Q: The target is an iron-sulfur cluster biosynthesis family protein from Pseudomonadota: MNNAKLVIPNCNEFMSIYGFDCEIDDAIQTVKFVNGDERVTLSFDLTVNSVRFLFYRKDCIVVDLYLEGLSELYLDENGNYLSFKFSNGLHILIKLYPQINITGTTLL

The starting design is a 94-residue minibinder: MSEEEYNRFSILLFLLQIAMESEDLEVAEVANEAANVVAKHGKGSDEELAEKLERALDKDPEEQIEVLKEIYEKLFPEEEREKYADIFEELFNR

Predicted starting complex, target first:
Amino acid sequence: MNNAKLVIPNCNEFMSIYGFDCEIDDAIQTVKFVNGDERVTLSFDLTVNSVRFLFYRKDCIVVDLYLEGLSELYLDENGNYLSFKFSNGLHILIKLYPQINITGTTLL
Amino acid sequence: MSEEEYNRFSILLFLLQIAMESEDLEVAEVANEAANVVAKHGKGSDEELAEKLERALDKDPEEQIEVLKEIYEKLFPEEEREKYADIFEELFNR
């Protein structure tokens, strides 16, 4: 039975299962992942259920995206992607391998 | 999800793909800024523009700029157009 209501995994889950760096400071949980010269930083504001996506290529920010209304976060058990669902129906997928990429779907 | 919301989310996702994948860093930066505006303030349905943006994903930066100009002119609220005018017009006029 799948539980699709996991909102934000704790830092131990990020660090132990998926190899991310993770820390919490006040209500902000920050997760970092590096693949070659690409990096992604996710900052979750737990008081407003927001997420900020920072994607870097060779130390230059290429994406800085802020979204509110995060309702579900799924961490692929094999560590290949993260899936974000928002209360307005937006779905975002971050693939981690072979290169870091952001895509999505608009499912009803 | 309404057809308007579907088209808006499609535009958002295509803009993010340009931001991540464009070889031209100025185009990527402007696409990222457009994505944030569309995510926060985007209104209206523009199926034709979503299709144009989808076709531009694997095109040269010049073609991507033309679609970004349409996004800016058609989808930005007036307040946001004024706020971002300098960076968008600089890109359009290079």

Where do they meet?

A: Mostly along the target's strands, around Phe55, Val63 to Leu67, Leu90 and Ile102 to Thr106. The binder's first helix supplies mainly hydrophobic side chains, while its second hydrogen-bonds to the target backbone. All structures and binding effects here come from computational prediction, not measurement.

Q: In the first helix, binder Ala19 grazes target Val62 and Val63, while binder Met20 contacts target Phe55, Val63 and Ile102 and makes a backbone hydrogen bond to Arg57. Which way does binding move with p.Ala19Val + p.Met20Phe?

A: Downward, in the prediction. Phe20 keeps target Phe55 and Ile102 but loses Val63 and the hydrogen bond, and Val19 makes only glancing contact. A rigid ring may fit less well than methionine, though neither mutation is isolated.

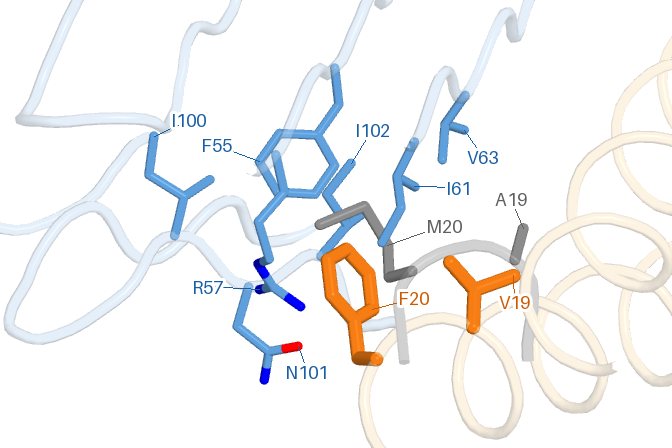
The p.Ala19Val + p.Met20Phe sites, with old side chains gray, new ones orange and target residues, including Phe55, Val63 and Ile102, blue. In every panel, a dashed line is a polar contact in that particular model; the text follows the consensus of the predictions, so the two can differ.

Q: Binder Met1, in a loop, rests against target Gly89 and Thr106. Does p.Met1Phe improve, impair or maintain binding?

A: It is expected to impair it. Phenylalanine reaches the same residues, so the contacts don't explain the drop.

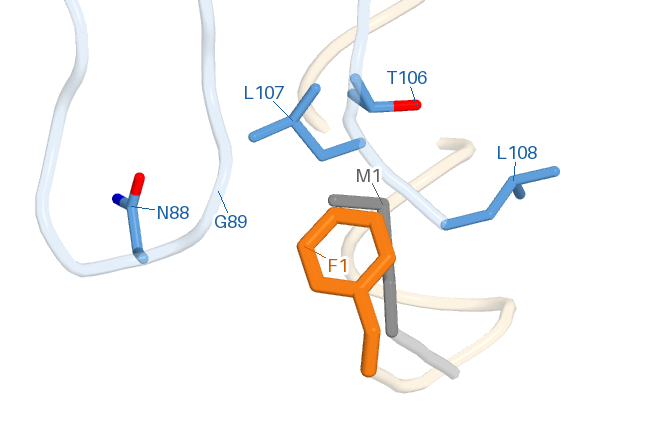
Mutation p.Met1Phe beside target Gly89 and Thr106.

Q: In the second helix, binder Asn32 contacts target Val63 and Asp64, hydrogen-bonding to the latter's backbone. Does p.Asn32Leu hurt or help?

A: It hurts predicted binding badly, and the mutant cannot be placed reliably. Leucine is similar in size but has no amide, which suggests the hydrogen bond matters.

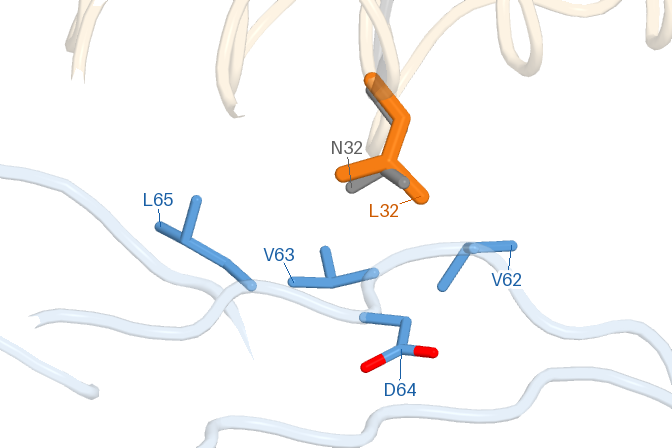
Mutation p.Asn32Leu with target Val63 and Asp64.

Q: Binder Leu16, in the first helix, lies against target Leu65 and Ile102. Where does p.Leu16Glu take binding?

A: Far downward, as modelled, with no dependable bound arrangement. Burying a charge among hydrophobic side chains is probably costly.

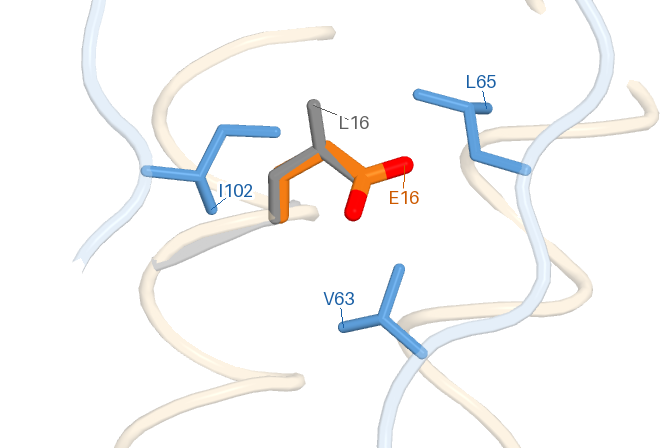
Mutation p.Leu16Glu, overlaid on the earlier design's pose, near target Val63, Leu65 and Ile102.

Q: Binder Ala39, in the second helix, just reaches target Leu67. What is your estimate for p.Ala39Met?

A: Predicted binding holds about level. Methionine settles against target Leu67, and binder Leu16 gains target Val63, but the added contact brings no evident benefit. The starting design remains the running best.

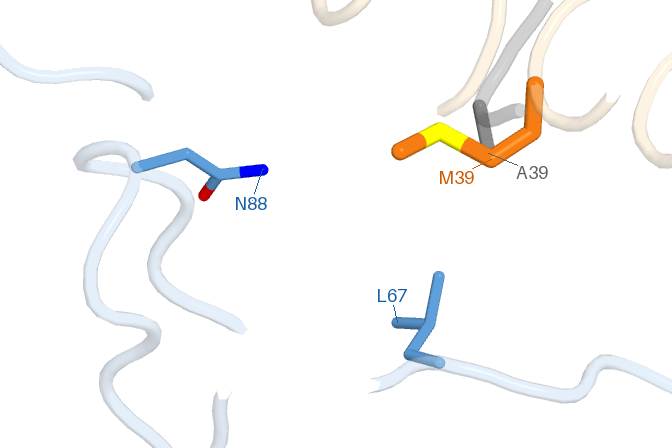
Mutation p.Ala39Met near target Leu67 and Asn88.

Q: On that helix, binder Asn36 hydrogen-bonds to the backbone of target Asp64 and Tyr66 and touches Leu65. Does p.Asn36Met help or hurt?

A: It is predicted to hurt. Met36 contacts only target Asp64, without hydrogen bonds, and binder Leu12 loses target Leu90. A long hydrophobic side chain may fit poorly so near the strand's backbone.

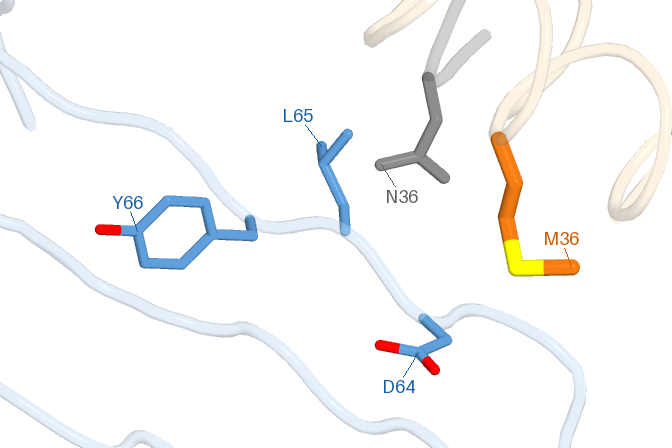
Mutation p.Asn36Met alongside target Asp64, Leu65 and Tyr66.

Q: With binder Met20 at the target's Phe55 patch and binder Asn36 at its backbone, which way does p.Met20Arg + p.Asn36Thr move binding?

A: Steeply downward in the prediction, leaving the pose uncertain. Arginine brings charge to a hydrophobic patch, and threonine has less reach than asparagine. Either or both could be responsible.

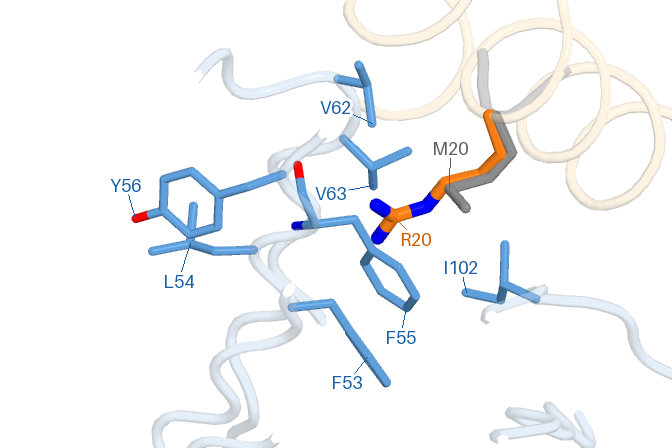
Mutation p.Met20Arg, overlaid on the earlier design's pose, near target Phe55, Val63 and Ile102.

Q: Back at binder Leu16, next to target Leu65 and Ile102, would p.Leu16His improve, impair or maintain binding?

A: It is expected to impair it severely, and no trustworthy pose emerges. Together with glutamate, this suggests the site tolerates polarity poorly.

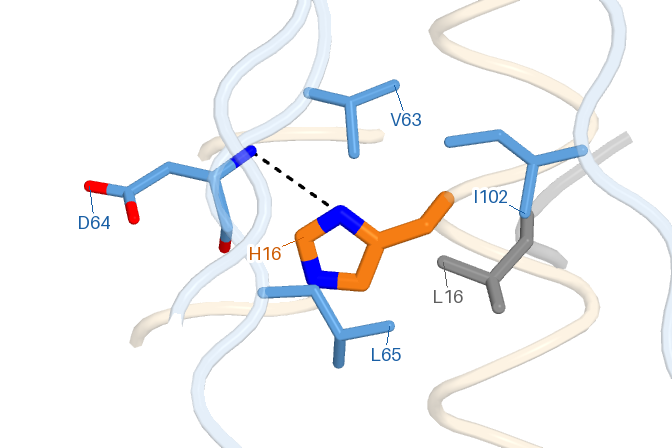
Mutation p.Leu16His with target Val63, Leu65 and Ile102.

Q: Binder Leu13, in the first helix, lies over target Gly104 and Thr105. Does p.Leu13Phe hurt or help?

A: It helps predicted binding, and this mutant becomes the running best. Phe13 contacts target Leu90, Ile92, Thr103 and Gly104, although binder Leu16 loses target Ile102. Glycine's lack of a side chain plausibly leaves room for the ring to reach hydrophobic neighbours.

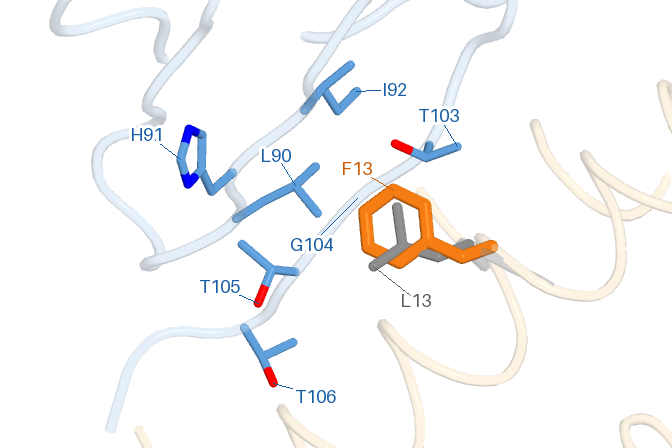
Mutation p.Leu13Phe among target Leu90, Ile92, Thr103 and Gly104.

Q: Binder Phe13 now sits by target Leu90 and Ile92, and binder Asn36 retains its backbone partners. Which direction does binding take with p.Phe13Tyr + p.Asn36Thr?

A: Sharply downward, as computed. Tyr13 hydrogen-bonds to the backbone of target His91 and Thr105 but leaves Ile92. Thr36 keeps the bond to target Asp64 and loses Tyr66. The new bonds may not repay burying a hydroxyl, but the mutations' effects cannot be separated.

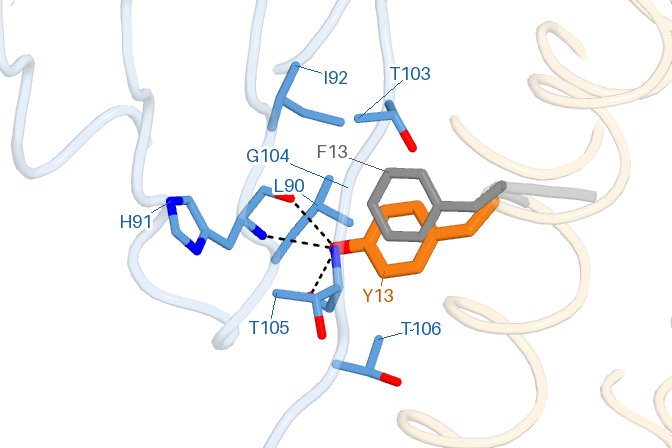
Mutation p.Phe13Tyr with target His91, Ile92 and Thr105.

Q: In the first helix, binder Phe9 touches target Asn88, Leu90 and Thr106, while binder Phe13 covers target Ile92 and its neighbours. What do you expect from p.Phe9Leu + p.Phe13Leu?

A: Improved predicted binding, giving a new running best. Leu9 keeps target Asn88 and Thr106, and Leu13 meets target Leu90, Gly104 and Thr105. Binder Tyr6 and Leu16 gain target Leu108 and Val63, respectively. Since position 13 reverts, only p.Phe9Leu is carried forward relative to the start. The smaller side chain may let the helix settle better.

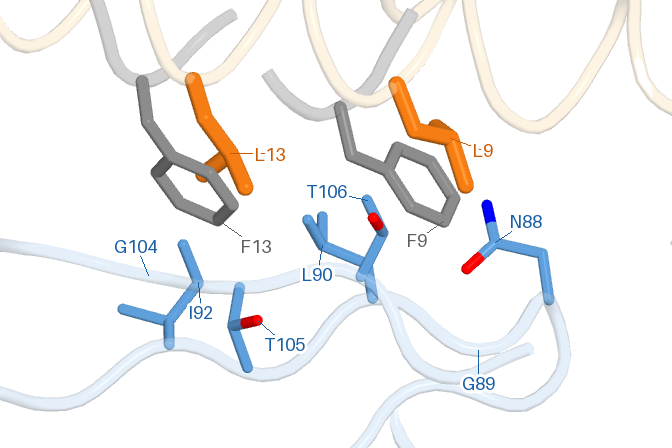
Mutations p.Phe9Leu + p.Phe13Leu near target Asn88, Leu90, Gly104 and Thr106.

Q: Binder Asn36 still bonds to the backbone of target Asp64 and Tyr66. Does p.Asn36Ser hurt or help?

A: Neither, by the prediction, so Asn36 stays. Serine only brushes target Asp64 and Leu65, while binder Asn32 gains target Val62. Those hydrogen bonds seem dispensable here when the replacement is small and polar.

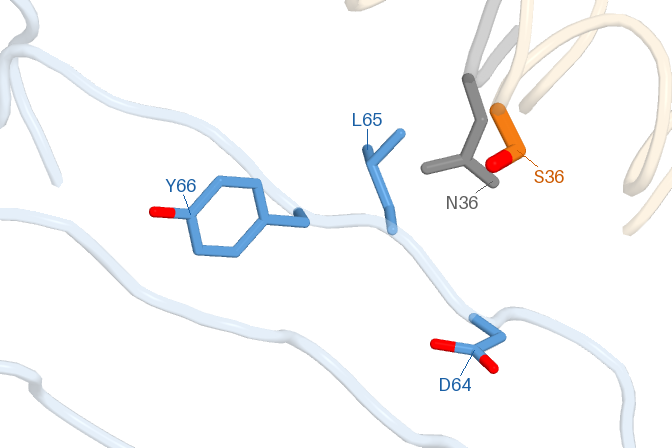
Mutation p.Asn36Ser beside target Asp64, Leu65 and Tyr66.

Q: Binder Glu5, in the first helix, skims target Asn88, and binder Ala35, in the second, skims target Leu65. Where does binding go with p.Glu5Arg + p.Ala35Thr?

A: Far downward, as modelled. Arg5 finds no stable partner, and Thr35 still only skims target Leu65. Binder Asn7 and Arg8 gain hydrogen bonds to target Thr106 and Asn88, respectively, but binder Tyr6 loses target Thr106 and Leu108. The first helix may shift, though which mutation would cause that is unclear.

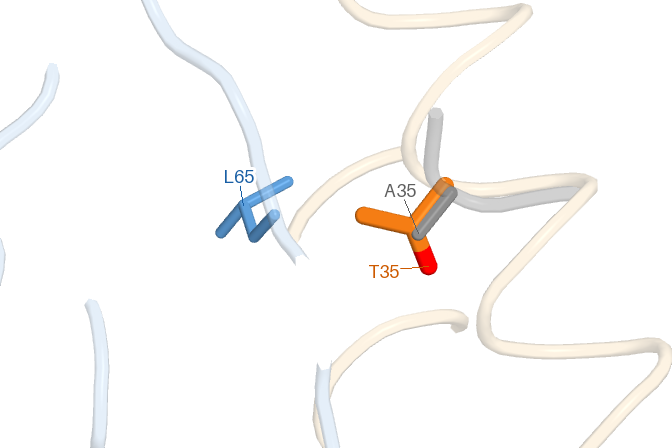
Mutation p.Ala35Thr next to target Leu65.

Q: Binder Met1 now rests on target Gly89 alone. Would p.Met1Leu improve, impair or maintain binding?

A: It is predicted to impair it greatly. Leu1 contacts target Leu108 instead, and binder Leu16 regains target Ile102. As with phenylalanine, the contacts offer no clear explanation.

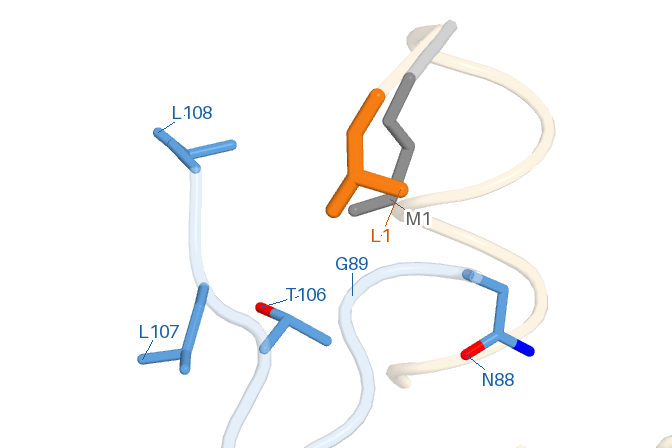
Mutation p.Met1Leu with target Gly89 and Leu108.

Q: In the first helix, binder Arg8 lightly touches target Asn88, and binder Leu12 grazes target Leu65, Leu67 and Leu90. Does p.Arg8Lys + p.Leu12Val help or hurt?

A: It hurts heavily in the prediction. Neither new residue holds a lasting target contact. Both are shorter, and valine is less suited to helices, so lost reach or helix stability could contribute.

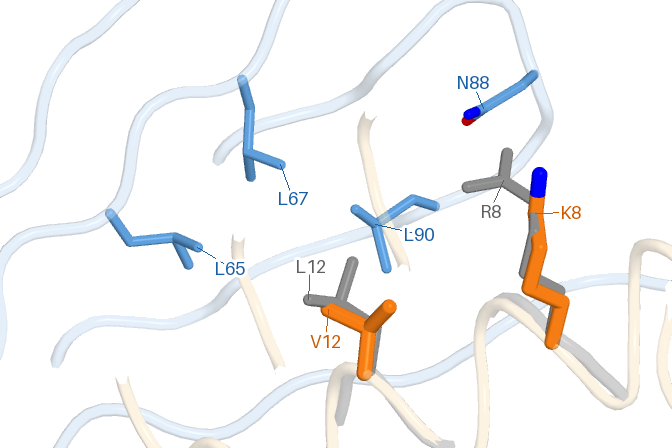
Mutations p.Arg8Lys + p.Leu12Val near target Leu65, Leu67, Asn88 and Leu90.

Q: Binder Met20 nestles among target Phe55, Val63, Asn101 and Ile102, and binder Ala35 just reaches target Leu65. Which way does p.Met20Tyr + p.Ala35Ile move binding?

A: A long way downward, as computed, with no reliable placement. Both add bulk, so crowding at either site is plausible.

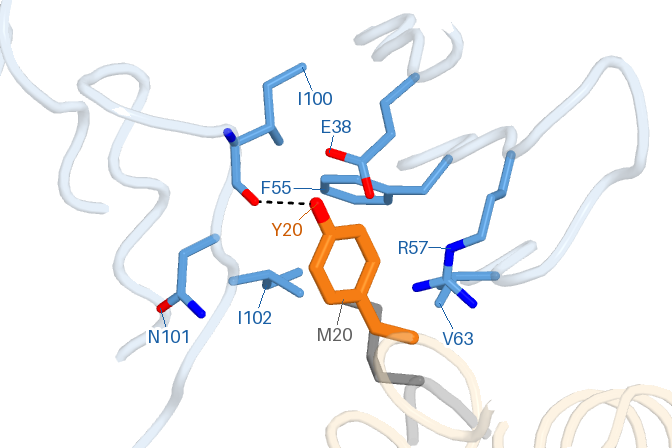
Mutation p.Met20Tyr among target Phe55, Val63, Asn101 and Ile102.

Q: Binder Leu16 touches target Val63, beside the patch holding binder Met20. What is your estimate for p.Leu16Asn + p.Met20Trp?

A: Strongly impaired predicted binding, with a pose too uncertain to interpret. That fits the earlier mutants with polar residues at 16 or rings at 20, without showing which matters more.

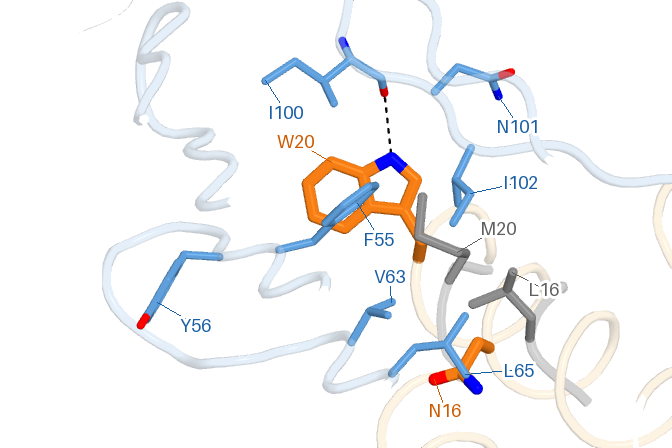
Mutations p.Leu16Asn + p.Met20Trp with target Phe55, Val63, Leu65 and Ile102.

Q: Which design is best overall?

A: The starting design with p.Phe9Leu alone: MSEEEYNRLSILLFLLQIAMESEDLEVAEVANEAANVVAKHGKGSDEELAEKLERALDKDPEEQIEVLKEIYEKLFPEEEREKYADIFEELFNR

Its predicted binding is far better than the start's, and its interface is modelled with confidence.

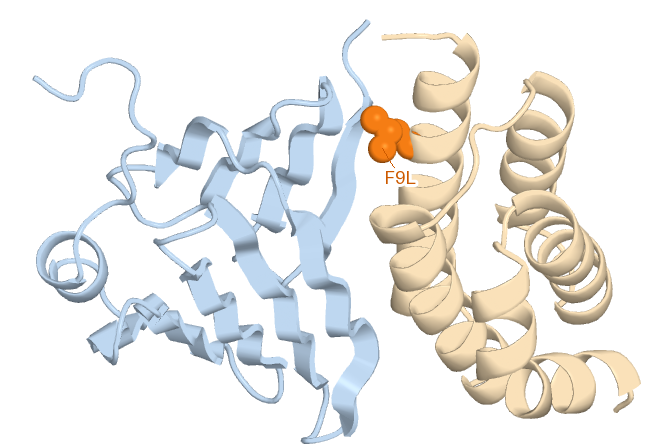
The final complex, with the target pale blue, the binder pale orange and the p.Phe9Leu side chain as orange spheres.

Q: What does this target want from a binder?

A: The predictions favor a hydrophobic helix face with moderately sized side chains: binder Leu9 at target Asn88 and Thr106, binder Leu13 over target Leu90 and Gly104, binder Leu16 at target Val63, and flexible binder Met20 at target Phe55 and Ile102. Phenylalanine at 13 helps alongside Phe9 but is untested with Leu9. Near the binder's start, Tyr6 covers target Thr106 and Leu108, and Met1 is preferred to leucine or phenylalanine.

On the second helix, they favor polar side chains facing the target backbone, especially binder Asn32 at target Asp64. Binder position 36 accepts asparagine or serine more readily than methionine.

They disfavor polarity at binder position 16 and leucine at 32. Rings or charge at 20 and larger residues at 35 also look risky, though that evidence comes only from paired mutations. Extra contacts or hydrogen bonds alone do not ensure better predicted binding.